Side-chain changes in a minibinder against xylose isomerase

A tyrosine on a helix of the target, a bacterial xylose isomerase, marked the site studied here. Nearby ran a loop of mixed hydrophobic and polar residues, and other loops brought acidic side chains to the surface. The binder was a 63-residue miniprotein that laid two helices across this site.

Target sequence: MNPRRRFLKQSVLGTVAATMGGTSMSPVSAANLQGSEQPLKFKISLAGWSLHKAIYGNLVKMLDFPRIARQTFGLEAIELVNTLFEVPTQDYVARLKKNAQGENVKILLIMCDDEGALAHKDKAERMKSVQSHHKWVDIAAELGCHSIRVNMRGEEKGLAGNPKAVDDFVSRSLDAFSALAQYAAKSHINVIIENHGGLSSNADVLVRVMKGVNLPNFGTLPDFGNFDRDQDRYEGIRKLMPYAKGASGKFYDFDAGGNETTIDYNRMMKIVLEDSHFKGYIDIEYEGERLSEYEGIIAAKRLLERYQQG

Starting binder sequence: RTLEEQAQVVLDLIIKTKKDMAARAAAGDDDFDARKQREIDQRRLNKLQHNYANFIKQIIAQL

Predicted starting complex, target first:
Amino acid sequence: MNPRRRFLKQSVLGTVAATMGGTSMSPVSAANLQGSEQPLKFKISLAGWSLHKAIYGNLVKMLDFPRIARQTFGLEAIELVNTLFEVPTQDYVARLKKNAQGENVKILLIMCDDEGALAHKDKAERMKSVQSHHKWVDIAAELGCHSIRVNMRGEEKGLAGNPKAVDDFVSRSLDAFSALAQYAAKSHINVIIENHGGLSSNADVLVRVMKGVNLPNFGTLPDFGNFDRDQDRYEGIRKLMPYAKGASGKFYDFDAGGNETTIDYNRMMKIVLEDSHFKGYIDIEYEGERLSEYEGIIAAKRLLERYQQG
Amino acid sequence: RTLEEQAQVVLDLIIKTKKDMAARAAAGDDDFDARKQREIDQRRLNKLQHNYANFIKQIIAQL
């Protein structure tokens, strides 16, 4: 377990364009040729969680994430995670913004974890969670994001298999999600729920919440991987895509052909691109154990690129 | 605003993270997802403690 390939340098050595008498840009890698003007079906972004081990382990600074996305992986857009911020102060946010601008990298959204339970049984607690999310709405607006991603948390023990308890959960969540979405709308920020375990991974329950809140800036971030073993992820994603403000590509491992070993990407991408007509950004969220985070991101990017063409 | 204020923000995050870790431990779950979450929590706590120490070093260096 040893060969670490941080960066593939491909066309710098073999480029014939250097002899043509015109100015040419040196390619960074074969997977990221500069200047593609092809009509791509979707764009690729990098979720910061793909580097959480390197960031938490002090191998990579979160402030360097825009540079790493652009210069190492050849990606133009990133997604943040609030728990990866070293110190979420105004100065830190200003430095991150400046670094992203310096690399011409878009910051699309902030994934918010650990800000309380927006579907908490106790109204005071879920409104406290709404208030705790306000700073991330404000930071997202400052960074030029389109959304924050939130979790649908607040389940009591024993909810599974109890339709009345599920109905109560859906019903009580509507006031907190509506309040947060109304706050976020003032800054033109969407509030999007990711299927992220528990009832949030039940697409029917999420759709009920979407219909119940019914606000134009409230939607989903469908994650291709966050389903229980007994759930049909493909039908789940199909149900969530009408409400999607983004999409999260999940990657655990790859076979010898570069295919993801848990998720059938041929089937998934047909649902997302053809059946749902999605044209936005699909992120890379690598959560595998076998490859390094850098290797996993490269493999995920290569897999997604197969579906961008025509 | 100041180095001291930034250090305090990080210290508050350490306290919150430890409270969240204690709450998860009190729940008593020990399946695969719970163990994965404890590992993530510990990585985050280690990072926050590292950040705090760096702010303290900077504060001392200005004395």

All structures and effects on binding came from a computer model's assessment of the interface, and none was measured. Each mutant was compared with the working design, meaning the best sequence up to that point, which at first was the starting binder.

Changing the binder's arginine 44 to methionine gave a far poorer predicted binder. From the second helix, Arg44 had rested against the target's Tyr56 and Thr83 and formed a salt bridge with its Asp114. Methionine offered a long, flexible chain without the charge, and the mutant could not be placed reliably on the target. The salt bridge may have mattered in this version of the binder, though there was no trustworthy structure to confirm it.

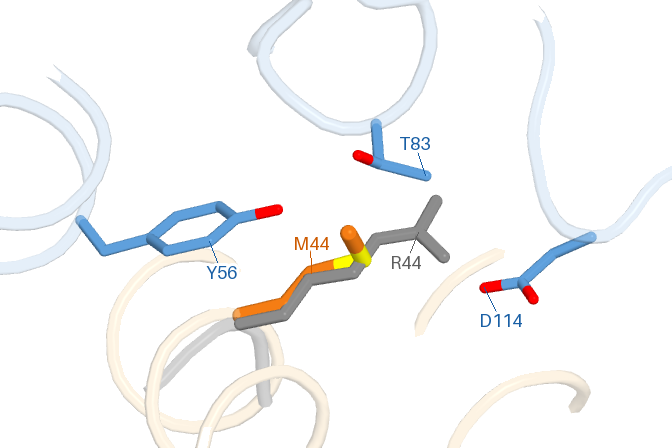
Arginine 44 to methionine, overlaid on the earlier design's pose, with the old side chain in gray, the new one in orange and the target's Tyr56, Thr83 and Asp114 in blue. Only one of the repeated predictions is pictured each time, with dashes for its possible hydrogen bonds; only those that persist from model to model count as bonds in the text.

Lysine 47 to arginine left the modelled interaction about where it was. The binder's Lys47 had lain against the target's Tyr56, hydrogen bonded to Asn58 and paired with Glu86. Arginine kept the tyrosine contact and the salt bridge, added packing with Ile55 and Glu86, and moved its hydrogen bond to the backbone of Leu84. The rearrangement brought no clear advantage, so lysine stayed.

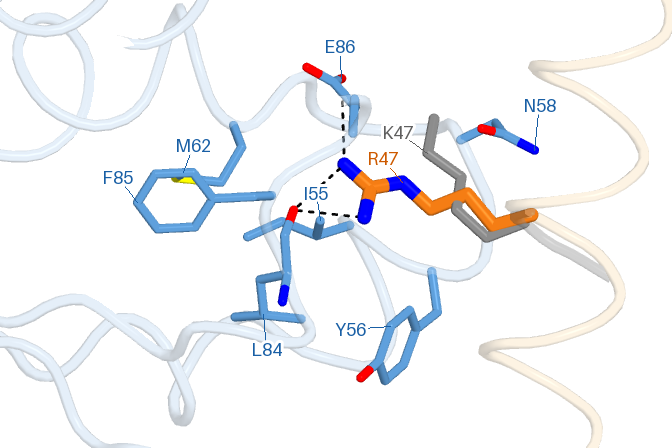
Lysine 47 to arginine, among the target's Ile55, Tyr56, Asn58, Leu84 and Glu86.

With arginine 24 changed to tyrosine, the modelled interaction became far weaker. Arg24, on the binder's first helix, had made its own salt bridge to the target's Asp114. A neutral phenol could not replace that pairing of charges, which probably explained the loss, although the prediction was too uncertain to show where the tyrosine went.

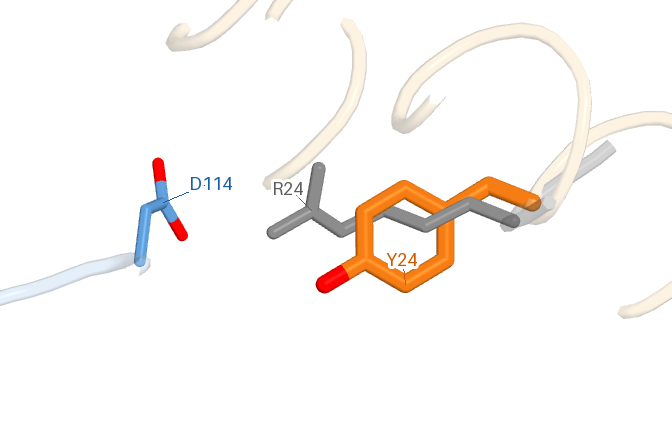
Arginine 24 to tyrosine, overlaid on the earlier design's pose beside the target's Asp114.

Arginine 44 to tyrosine made a poorer predicted binder. In principle a ring could have taken over the arginine's packing against the target's Tyr56 and Thr83, though not its salt bridge with Asp114. No dependable arrangement of the complex emerged, so the effects of lost charge and altered shape could not be separated.

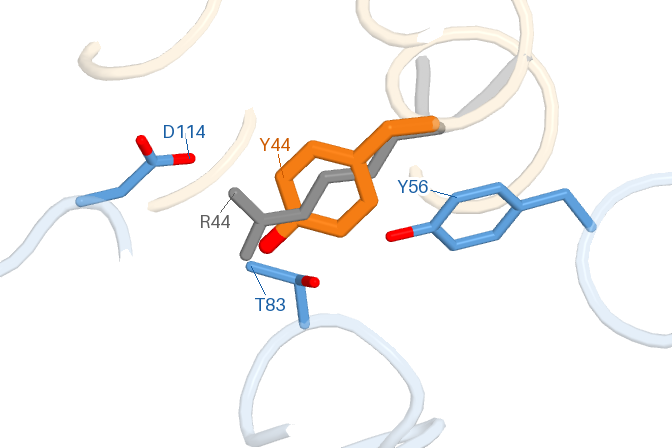
Arginine 44 to tyrosine, with the target's Tyr56, Thr83 and Asp114.

Trimming lysine 36 to alanine weakened the modelled interaction greatly. Lys36 had reached from the binder's second helix to form a salt bridge with Glu287, on a target loop. Alanine had neither the length nor the charge to do this, and the binder's position became uncertain. The likely reading was that this ion pair helped hold the helix in place. The starting sequence remained the working design.

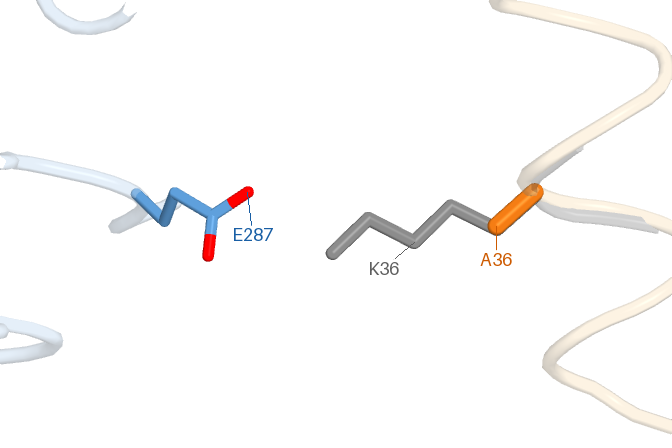
Lysine 36 to alanine, overlaid on the earlier design's pose near the target's Glu287.

Lysine 47 to phenylalanine produced a far better predicted binder. The change gave up the hydrogen bond to the target's Asn58 and the salt bridge with Glu86. In return, the ring settled against Ile55, Tyr56, Leu84, Phe85 and Glu86, spanning the target's helix and the neighbouring loop. Elsewhere, the binder's Val9 came into contact with the target's Pro88.

The lysine's polar contacts had apparently disguised a largely hydrophobic patch. A charged group pays heavily for shedding water, whereas a phenyl ring benefits from burial. Arginine had reached some of the same residues to no advantage, which suggested that the nonpolar character of the side chain counted as well as its reach. Phe47 entered the working design.

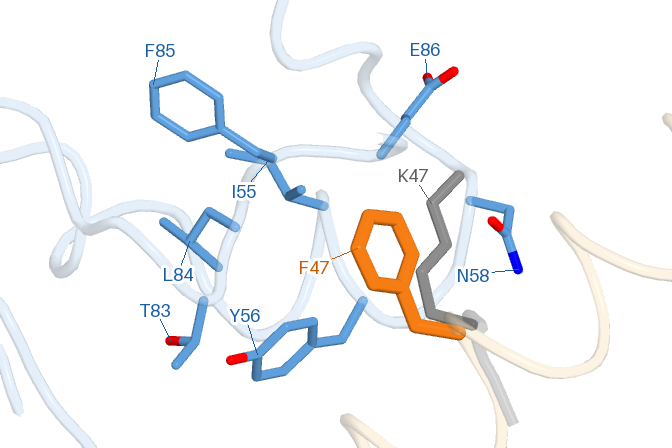
Lysine 47 to phenylalanine, among the target's Ile55, Tyr56, Asn58, Leu84, Phe85 and Glu86.

When aspartate 20 was changed to isoleucine, the modelled interaction got stronger. Asp20, on the binder's first helix, had held a negative charge close to the target's Asp114, and isoleucine packed against that residue instead. Relief of repulsion and the new packing could both have contributed. The surroundings shifted too: the binder's Lys16 gained a salt bridge with the target's Glu115, the binder's Asp41 came near the like charge of Asp114, and Val9 lost touch with the target's Pro88. Ile20 was carried forward.

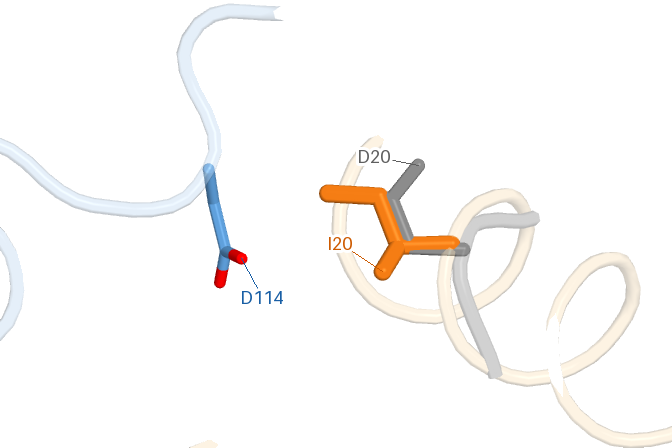
Aspartate 20 to isoleucine, next to the target's Asp114.

Arginine 43 to leucine made no appreciable difference to predicted binding. On the binder's second helix, Arg43 had leaned on the target's Lys53 and Tyr56, placing its positive charge near that of the lysine. Leucine removed the repulsion and still touched Tyr56, but no longer reached Lys53. The gain and the loss may have cancelled, and the change was not kept.

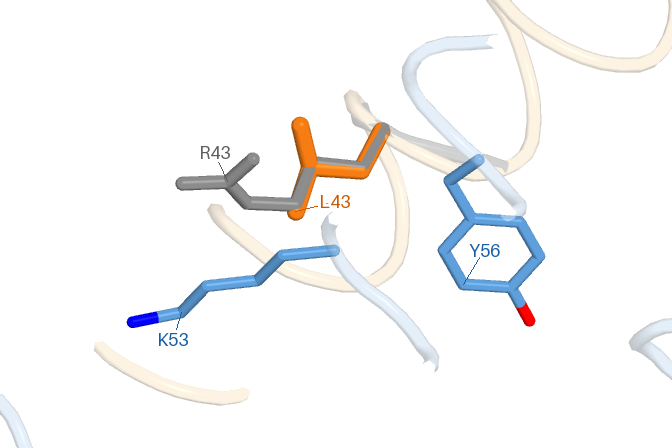
Arginine 43 to leucine, with the target's Lys53 and Tyr56.

The mutant taking arginine 44 to tryptophan was a far poorer predicted binder. In the working design, the arginine had packed against the target's Tyr56 and Thr83, hydrogen bonded to the Thr83 backbone and paired with Asp114. With tryptophan, the model found no convincing way to dock the binder. The bulky indole may have been hard to accommodate, on top of the loss of the arginine's polar contacts.

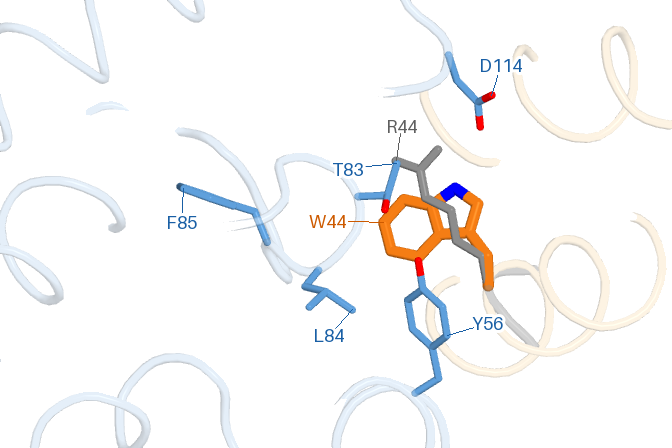
Arginine 44 to tryptophan, overlaid on the earlier design's pose with the target's Tyr56, Thr83, Leu84, Phe85 and Asp114.

Changing isoleucine 20 to asparagine weakened the modelled interaction. Where the isoleucine had sat against the target's Asp114, asparagine only grazed it. Since asparagine was also uncharged, the earlier gain at this position seemed to involve more than removing an acid. Isoleucine's packing probably helped, and asparagine, like aspartate, is also less suited to the middle of a helix. Ile20 stayed.

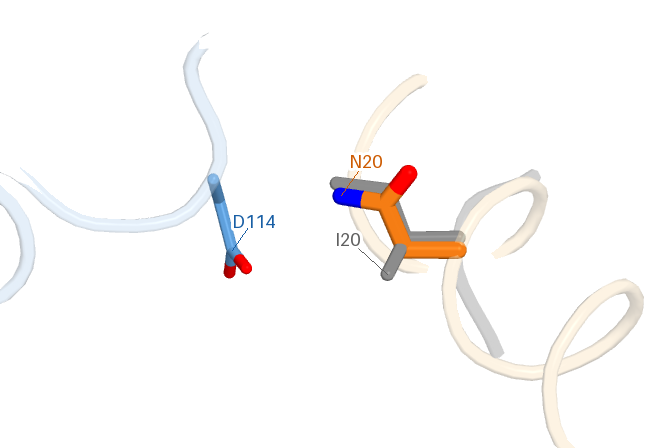
Isoleucine 20 to asparagine, next to the target's Asp114.

Phenylalanine 47 to serine yielded a poorer predicted binder. The small hydroxyl side chain still met the target's Tyr56, but the contacts with Ile55, Leu84, Phe85 and Glu86 disappeared. The binder's Asn51 also lost its hydrogen bond to the Glu86 backbone. This supported the idea that the ring covered the hydrophobic patch and steadied the next turn of helix against the target loop, and Phe47 was retained.

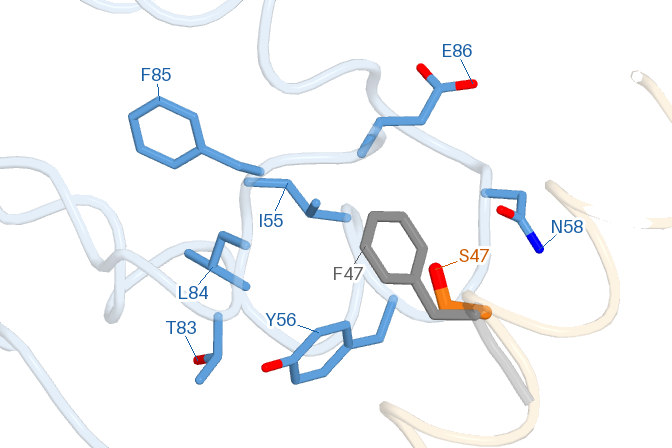
Phenylalanine 47 to serine, among the target's Ile55, Tyr56, Leu84, Phe85 and Glu86.

At the binder's amino terminus, arginine 1 to glutamate gave a better predicted binder. Arg1 had touched the target's Thr89 and used its own backbone to hydrogen bond with Asp91. Glutamate lay against Thr89 and Gln90 and hydrogen bonded to the backbone of Gln90 and Asp91. Along the first helix, the binder's Gln6 gained a hydrogen bond to the target's Thr89, and Val9 regained its contact with the target's Pro88.

Gln90 and Asp91 sat at the beginning of a target helix, where exposed backbone amides commonly welcome a carboxylate. That could explain why an acid suited this spot despite the nearby aspartate. Glu1 joined Ile20 and Phe47 in the working design.

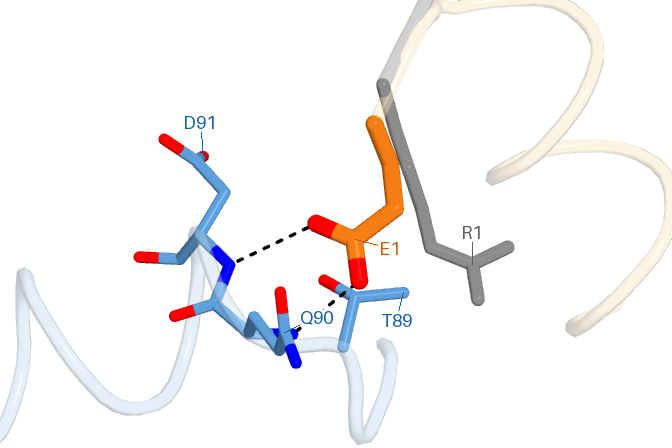
Arginine 1 to glutamate, with the target's Thr89, Gln90 and Asp91.

After valine 10 was changed to phenylalanine, the modelled interaction was weaker. Both side chains reached from the binder's first helix to the target's Val87, so the visible losses lay elsewhere. The binder's Gln6 and Asn51 gave up their respective hydrogen bonds to the target's Thr89 and the Glu86 backbone, and the binder's Phe55 came away from Val87. The larger residue may have wedged the helices off this loop, and valine was kept.

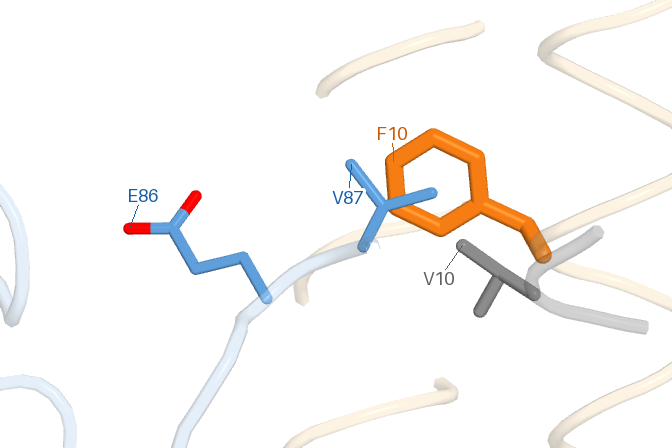
Valine 10 to phenylalanine, beside the target's Glu86 and Val87.

Arginine 44 to leucine left predicted binding essentially unchanged. Leucine preserved the packing against the target's Tyr56 and Thr83 without the salt bridge to Asp114. Meanwhile, the binder's Glu1 gained a hydrogen bond from its backbone to the target's Asp91 but also approached that residue's like charge, and the binder's Gln6 lost its bond to Thr89. The salt bridge from position 44 thus appeared dispensable in this working design, but with nothing gained, arginine stayed.

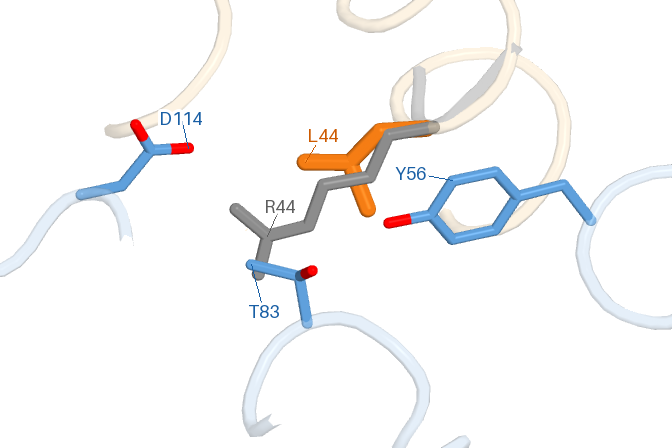
Arginine 44 to leucine, with the target's Tyr56, Thr83 and Asp114.

Arginine 43 to leucine, now made with Glu1 present, again left the modelled interaction about the same. As before, leucine held on to the target's Tyr56 while losing both the packing and the charge repulsion at Lys53. The agreement between two backgrounds suggested that this position did not need a positive charge. The working design was unaltered.

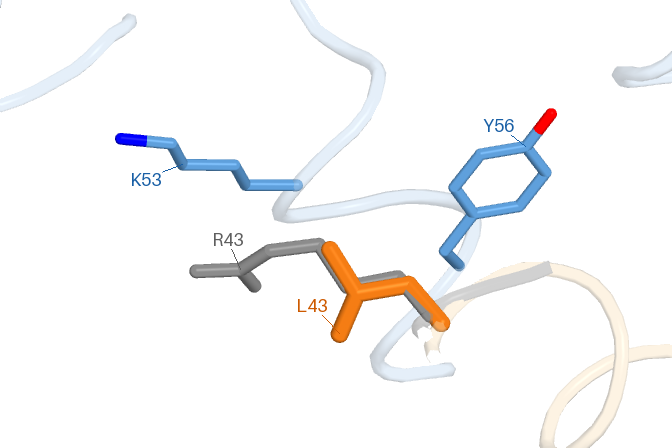
Arginine 43 to leucine, beside the target's Lys53 and Tyr56.

Changing arginine 44 to phenylalanine gave neither a better nor a poorer predicted binder, and it was not adopted. Like leucine, the ring rested on the target's Tyr56 and Thr83 and forfeited the salt bridge with Asp114. The same shifts followed at the binder's Glu1 and Gln6.

The contacts alone did not explain why leucine and phenylalanine were tolerated when the fairly similar methionine and tyrosine were not. Those two had been tried in the starting binder, however, and tryptophan before Glu1 was added. Better anchoring elsewhere may have reduced the dependence on Arg44, but no replacement at this position was repeated across backgrounds to test that.

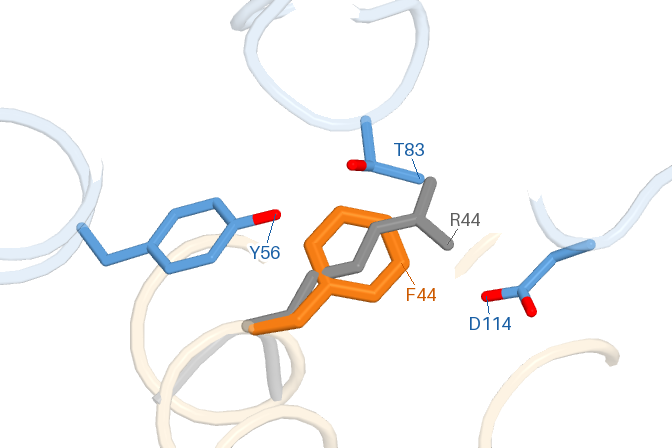
Arginine 44 to phenylalanine, with the target's Tyr56, Thr83 and Asp114.

Lysine 16 to asparagine had little effect on the modelled interaction. From the binder's first helix, Lys16 had hydrogen bonded to the backbone of the target's Asp114 and formed a salt bridge with Glu115. The shorter asparagine merely brushed Asp114. The lysine's contacts seemed to add little, perhaps because water competed well for them, and the change was not carried forward.

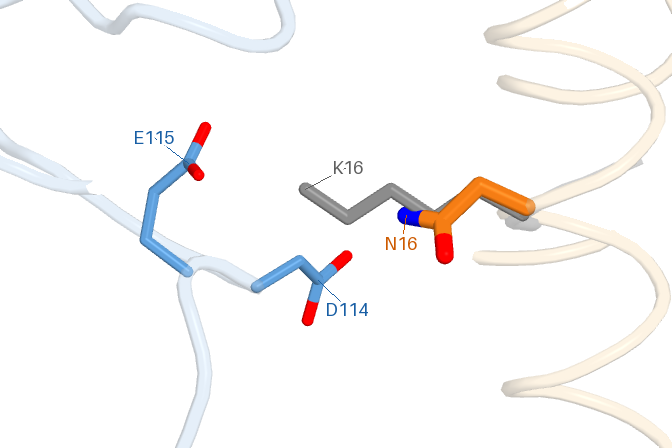
Lysine 16 to asparagine, near the target's Asp114 and Glu115.

The best design of the series combined arginine 1 to glutamate, aspartate 20 to isoleucine and lysine 47 to phenylalanine. It was a far better predicted binder than the starting sequence, and its interface was modelled with confidence.

Final binder sequence: ETLEEQAQVVLDLIIKTKKIMAARAAAGDDDFDARKQREIDQRRLNFLQHNYANFIKQIIAQL

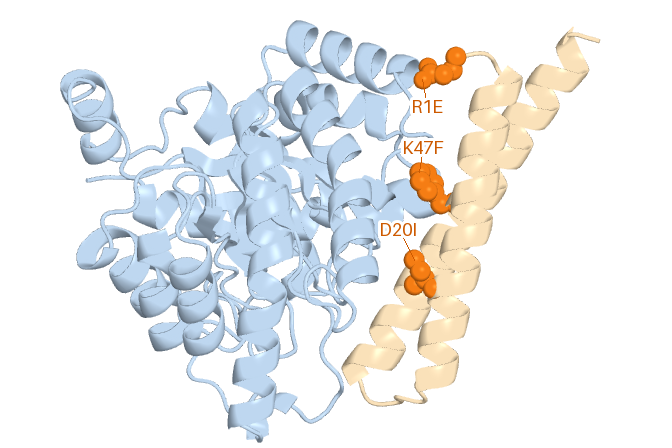
The whole final complex, with the target in pale blue, the binder in pale orange and the side chains that differ from the start as orange spheres.

Above all, the predictions favored a large nonpolar ring at binder position 47, covering the target's Ile55 and Tyr56 and the loop from Leu84 to Glu86. They also favored a hydrophobic side chain at position 20 that could pack against the target's Asp114, and a glutamate at position 1 to meet the backbone of the target's Gln90 and Asp91. Long, positive side chains were preferred at positions 24 and 36, opposite the target's Asp114 and Glu287, though each was tested by a single change in the starting binder. Arginine was the safest choice at position 44, where leucine and phenylalanine matched it in the best design. Positions 16 and 43 each tolerated a neutral replacement.

The predictions disfavored an acid or a short amide at binder position 20, a small polar residue at 47, and added bulk at 10, where valine already fitted the target's Val87. Methionine, tyrosine and tryptophan at 44 fared badly in the backgrounds where they were tried. In the models, this target was best served by a binder that covered the hydrophobic patch beside Tyr56, met Asp114 and Glu287 with positive charge, and lay close enough along the stretch from Glu86 to Asp91 to hydrogen bond with its backbone.